# Fitting a minibinder to a helix and its neighboring loops on a thioesterase

A protein surface that mixes hydrocarbon, charged side chains and exposed backbone poses an awkward chemical problem. A binder has to cover the greasy parts while offering a partner to any polar group it takes away from water. The site on this Xanthomonadales thioesterase was such a surface, formed mainly by a helix and nearby loops.

Target sequence: MPETDLPARIETLLHAMPPVAALQPRLAELDDTRCCLQAPLAANINDKGCAFGGSLVSLMTLAGWGLVTAWLERRGIKAEVYVADSLVKYRAPLYDDLDARAVFAEAIDADVVLNELAQGRRVSFQVLADVRRGDGRVATSMDSRYVAVVPDEIGPE

Starting binder, 68 residues: MSKEEMDALLKLRKDPKKLLAQYQELKRKVKNDPNPSEEDIKLYKYASRLLYIRDMMGEIRKLEEEEQ

Backbone model:
Amino acid sequence: MPETDLPARIETLLHAMPPVAALQPRLAELDDTRCCLQAPLAANINDKGCAFGGSLVSLMTLAGWGLVTAWLERRGIKAEVYVADSLVKYRAPLYDDLDARAVFAEAIDADVVLNELAQGRRVSFQVLADVRRGDGRVATSMDSRYVAVVPDEIGPE
Amino acid sequence: MSKEEMDALLKLRKDPKKLLAQYQELKRKVKNDPNPSEEDIKLYKYASRLLYIRDMMGEIRKLEEEEQ
Repeated sequence: MPETDLPARIETLLHAMPPVAALQPRLAELDDTRCCLQAPLAANINDKGCAFGGSLVSLMTLAGWGLVTAWLERRGIKAEVYVADSLVKYRAPLYDDLDARAVFAEAIDADVVLNELAQGRRVSFQVLADVRRGDGRVATSMDSRYVAVVPDEIGPE
Repeated sequence: MSKEEMDALLKLRKDPKKLLAQYQELKRKVKNDPNPSEEDIKLYKYASRLLYIRDMMGEIRKLEEEEQ
């Protein structure tokens, strides 16, 4: 089943990148609207005993990447996905395991995406991500723009 | 560039054999003309990207290997 293989493929891709594997990420949820990645505090602890800011950003970035990648794959759209820019707000220290959640900021029209990519244009996806404390309050939030592209040198000549 | 011709190619995304046939026609038109039109080049590239997007590039490679 292509749908049941997608989470496993995304986890395989995450663990194939050595710095990502060091975070010890686990895919907790993946559907058409949300991607949730978890990682242990013990692998991502800073010198003060709370979550390392770099790990928070990395995990939220990867959650957004997983969301966009899965959205494209479910629609049979093959494209390369990169993060273009991000704004991070560190609101409170996190003394618990990292639980990063990413959602789309706005509705996405698949036909528009296909047409833009086929014309050789980049397509932007705005993603909102956060990591929350056990009491539900936001510890860190991130607003990111991802771009999907078709490589310039494609296919046989 | 003709929006109508691109829209027609886009509608073929669900019909891989017709899309591939149109790609092959556009490729021949562009590659066999020493001075192809800008419109034909754009349509050829559009069709080529659609084949990439639909993960059809393996089909193209097989056809080109058989021609060698």

All structures and binding outcomes here came from computational prediction, not from measurement. Each mutant carried one substitution in the binder and was compared with the template, the best design up to that point.

## Leu10Met

Leu10Met, in the binder's first helix, was predicted to stabilize the complex. Leucine had only grazed the target's Asp111, Leu114 and Asn115, whereas methionine packed against the latter two. Its longer, unbranched side chain probably reached the target helix more easily. This mutant became the template.

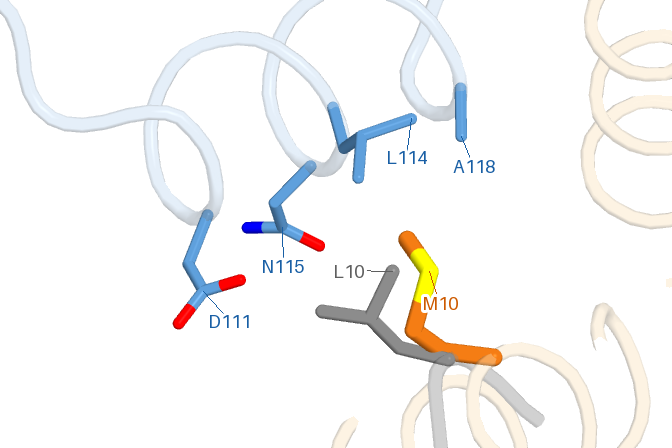
Leu10Met near target Asp111, Leu114, Asn115 and Ala118, with the old side chain in gray, the new one in orange and target residues in blue. In every panel, a dashed line is a polar contact in that particular model; the discussion ignores those that don't recur across predictions.

## Tyr46Gln

In the third helix, Tyr46Gln was predicted to destabilize the complex. Tyrosine had hydrogen-bonded to target Asn115 and rested against Ala118 and Gln119. Glutamine kept only the Ala118 contact, and although binder Met10 now also met Ala118, that apparently did not make up the loss.

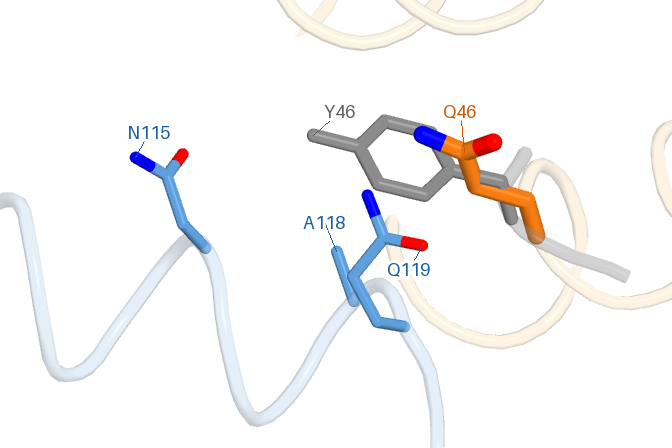
Tyr46Gln beside target Asn115, Ala118 and Gln119.

## Asp55Asn

Predicted stability hardly changed with Asp55Asn, in the loop after the third helix. Aspartate had packed against target Lys78 and formed a salt bridge with it. Asparagine preserved the packing and made a hydrogen bond instead, suggesting that the negative charge was dispensable. The template kept aspartate.

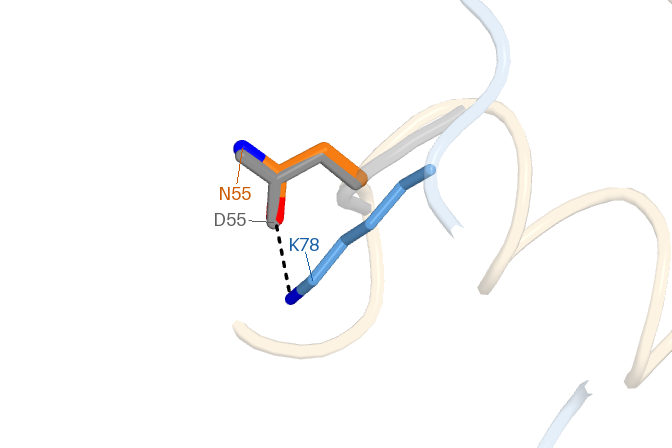
Asp55Asn with target Lys78.

## Arg49Gln

A large predicted destabilization followed Arg49Gln. From the third helix, arginine had hydrogen-bonded to the backbone of target Ala118 while lying against Ala118, Gln119, Gly120 and Val150. With the shorter, neutral glutamine, the binder could not be placed reliably, so arginine's reach and charged tip may both have mattered.

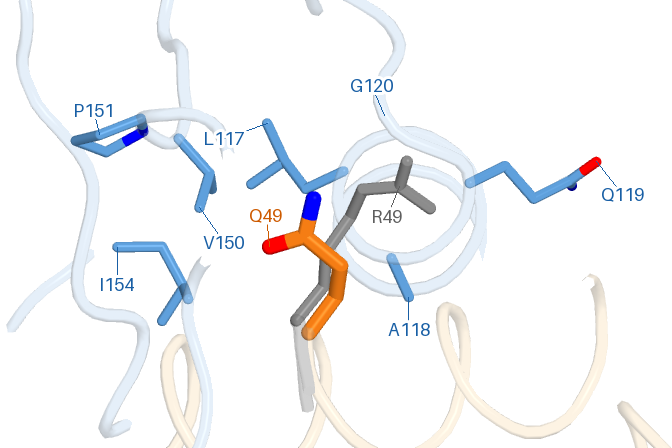
Arg49Gln among target residues including Ala118, Gln119, Gly120 and Val150.

## Arg49Trp

Arg49Trp was also predicted to destabilize the complex severely. Again no trustworthy binding arrangement emerged. Tryptophan offers ample surface, but its rigid rings presumably could not imitate a slender chain delivering a hydrogen-bond donor to the target backbone.

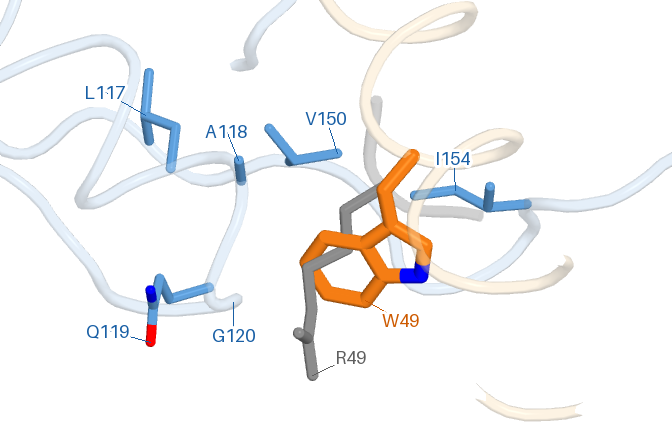
Arg49Trp near target Leu117, Ala118, Gln119, Gly120, Val150 and Ile154.

## Asp55Thr

The Asp55Thr mutant was predicted to form a less stable complex. Threonine lost both the salt bridge and the packing with target Lys78, and found no other lasting partner. Taken with the asparagine mutant, this suggested that reaching the lysine mattered more than carrying a charge.

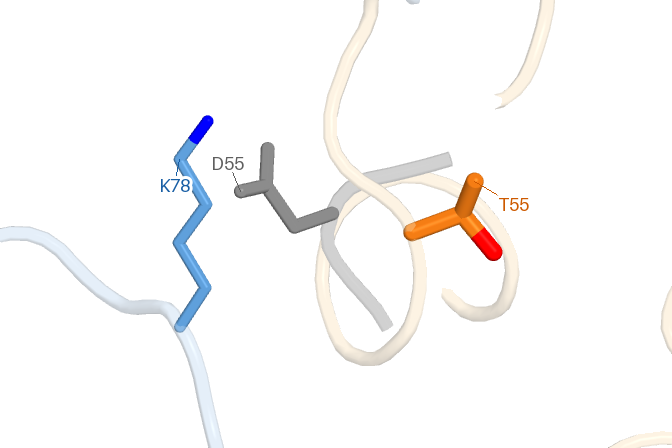
Asp55Thr and target Lys78.

## Tyr46Pro

Tyr46Pro was predicted to destabilize the complex. Proline just brushed target Ala118, giving up the Asn115 hydrogen bond and the Gln119 packing, though binder Met6 picked up a contact with Gln119. Lacking a backbone NH, proline may also have strained the helix.

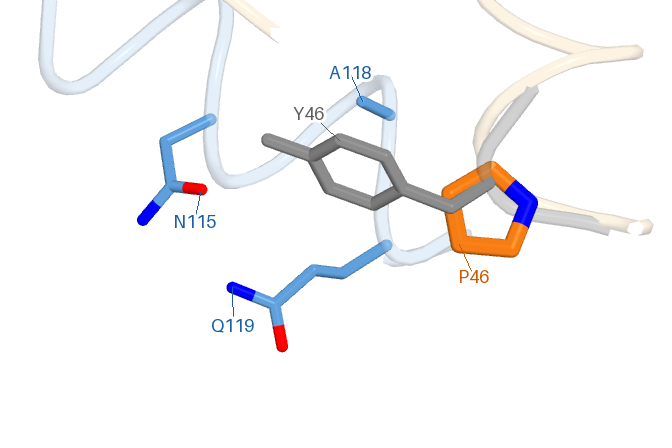
Tyr46Pro facing target Asn115, Ala118 and Gln119.

## Arg13Glu

Reversing a charge in the first helix with Arg13Glu lowered the predicted stability. Arginine had packed on target Leu114, but glutamate held no consistent contact. Binder Met10 lost its packing and Tyr46 its hydrogen bond, while binder Met1 met target Asn115 and binder Glu5 engaged target Gln119 and Arg121. Repulsion from target Asp111, arginine's salt-bridge partner in the starting design, might have prompted this rearrangement.

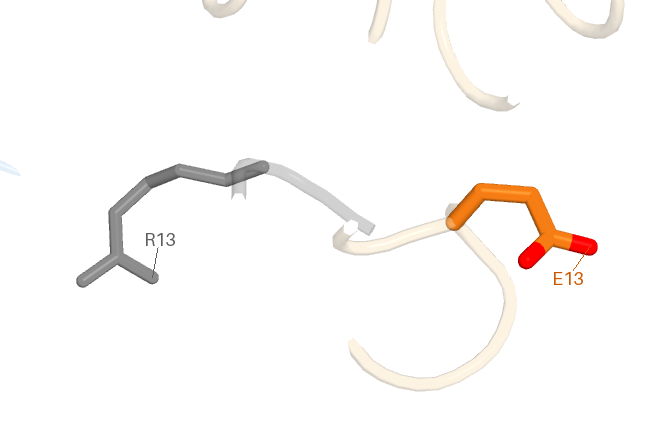
Arg13Glu, with the old binder laid onto the new pose and no target residue close enough to draw.

## Tyr46His

With Tyr46His, the prediction was a destabilized complex. Histidine packed on target Ala118 and hydrogen-bonded to its backbone, but engaged neither Asn115 nor Gln119. All three replacements had lost those contacts, which pointed to the value of tyrosine's long ring and terminal hydroxyl.

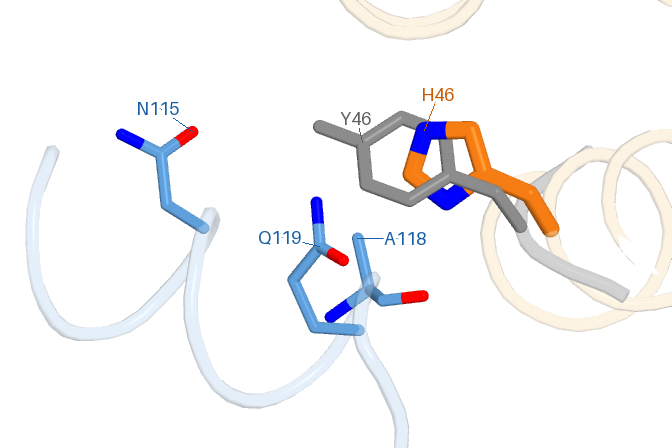
Tyr46His alongside target Asn115, Ala118 and Gln119.

## Ser48Leu

Ser48Leu, in the third helix, was predicted to stabilize the complex greatly. Serine had scarcely reached target Ile154, whereas leucine packed against both Ile154 and Gly155. Binder Met6 also gained contact with target Gln119. Covering the hydrophobic part of the target loop was a likely source of the gain, perhaps helped by leucine's preference for helices. The new template carried Met10 and Leu48.

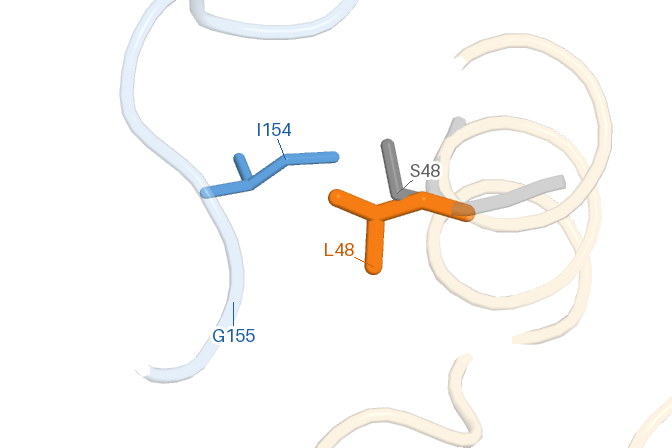
Ser48Leu next to target Ile154 and Gly155.

## Met6Phe

Met6Phe left the predicted stability essentially unchanged. In the first helix, methionine had packed on target Gln119, which phenylalanine touched only lightly. That contact seemed to contribute little, and methionine stayed.

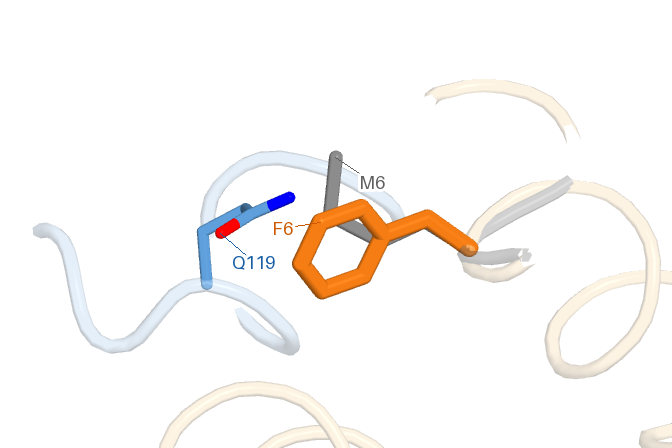
Met6Phe near target Gln119.

## Arg54Lys

The complex was predicted to be about as stable with Arg54Lys, at the end of the third helix. Arginine had hydrogen-bonded to the backbone of target Arg75 and Gly76 in the starting design, but had no persistent contact in this template. Lysine merely skimmed Gly76, so little was traded, and arginine was retained.

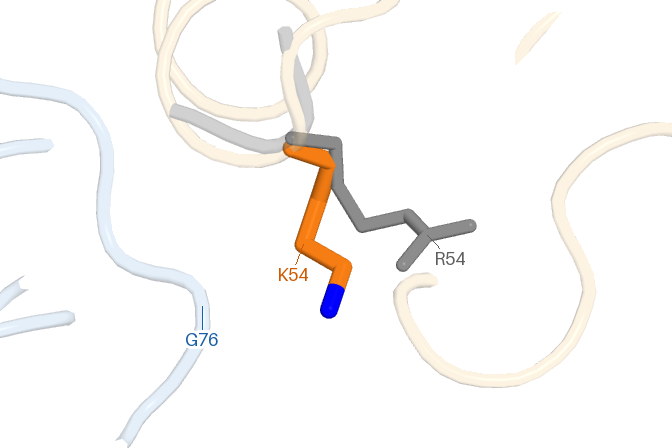
Arg54Lys with target Gly76.

## Met10Lys

Met10Lys was predicted to destabilize the complex. Lysine kept methionine's packing on target Leu114 and Asn115, adding a salt bridge to Asp111 and a hydrogen bond to Asn115. Elsewhere, binder Ile53 gained contact with Leu114 and binder Met6 left target Gln119. These contacts did not readily explain the outcome, though stripping water from a charged group can cost more than its new bonds repay.

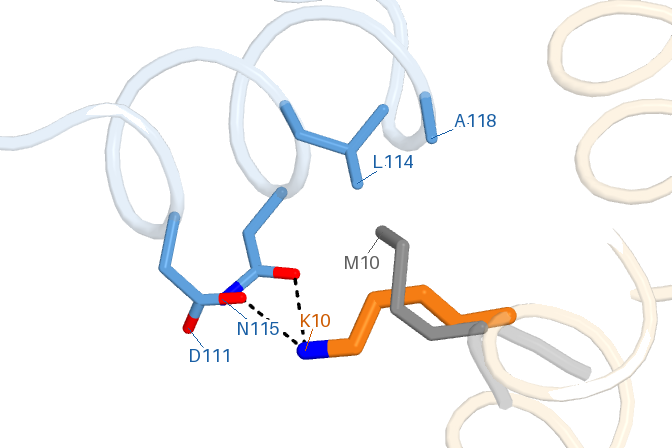
Met10Lys among target Asp111, Leu114, Asn115 and Ala118.

## Glu64Val

In the fourth helix, Glu64Val reduced the predicted stability. Glutamate had leaned on target Pro156, and the shorter valine made no dependable contact. Lost reach could account for this, as could the poor fit of a beta-branched residue in a helix.

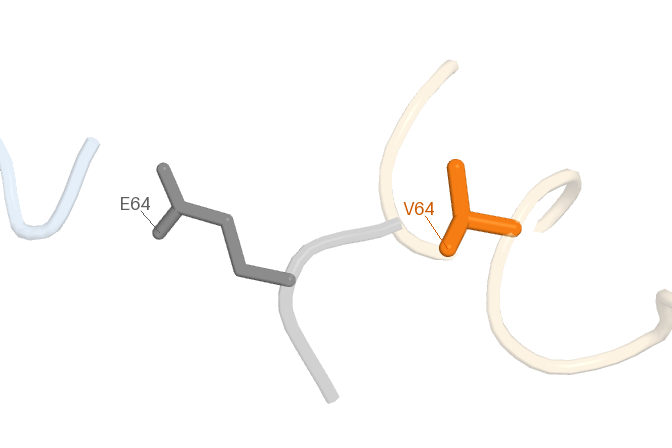
Glu64Val, with the old binder superimposed on the new pose and no target residue near enough to show.

## Lys3Glu

Lys3Glu was predicted to neither stabilize nor destabilize the complex appreciably. Neither side chain, near the start of the first helix, kept in touch with the target, which probably explained the tolerance. The template was unchanged.

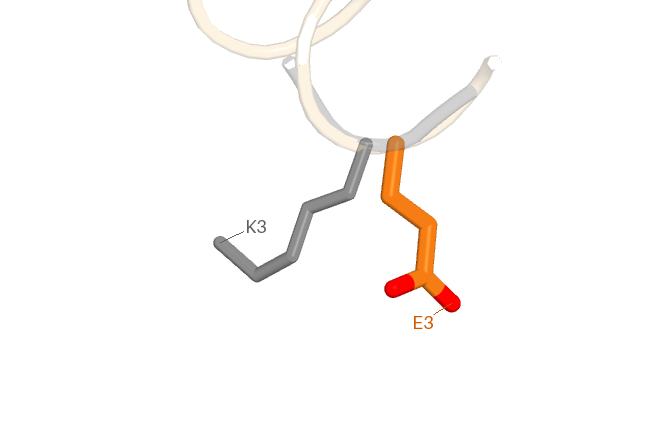
Lys3Glu, with no target residue close enough to appear.

## Leu48Phe

Leu48Phe was predicted to destabilize the complex. Phenylalanine packed on target Glu153 in place of Ile154 and Gly155, and the binder shifted. Binder Ile53 gained target Leu114, but binder Met6 lost Gln119, Tyr46 lost its hydrogen bond to Asn115, and Tyr52 lost Ile154. The ring was probably too bulky or flat for the space that leucine filled.

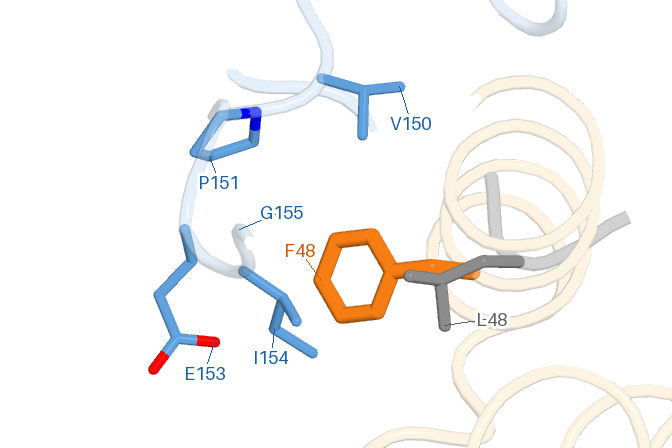
Leu48Phe near target Val150, Pro151, Glu153, Ile154 and Gly155.

## The final design

The best design combined Leu10Met and Ser48Leu. Its complex was predicted to be far more stable than the starting one, with a confidently modelled interface.

Final sequence: MSKEEMDALMKLRKDPKKLLAQYQELKRKVKNDPNPSEEDIKLYKYALRLLYIRDMMGEIRKLEEEEQ

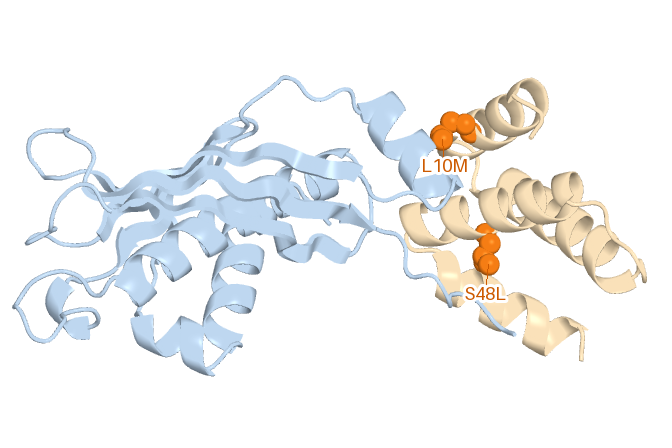
The final complex, with the target in pale blue, the binder in pale orange and the side chains that differ from the start as orange spheres.

## What this target wants from a binder

The predictions favored an interface centered on the binder's third helix, with Arg49 reaching the backbone of target Ala118, Tyr46 spanning target Asn115 to Gln119, and a medium-sized aliphatic side chain, Leu48, against target Ile154. Binder Leu50, Tyr52 and Ile53 added hydrophobic packing, and Ile53 made a backbone hydrogen bond to target Lys78, but these positions were never varied. Neither was binder Lys31, which paired with target Glu157.

Around that center, the predictions favored flexible, uncharged Met10 and long, positive Arg13 against target Leu114, aspartate or asparagine at binder position 55 for target Lys78, and Glu64 reaching target Pro156. Binder positions 3, 6 and 54 tolerated the substitutions tried.

They disfavored replacing Arg49 above all, and also shorter side chains at binder positions 46 and 64, threonine at 55, a bulky ring at 48, a negative charge at 13 and a positive one at 10. The predicted gains came from uncharged side chains that turned glancing contacts into close packing while leaving the central hydrogen bonds in place.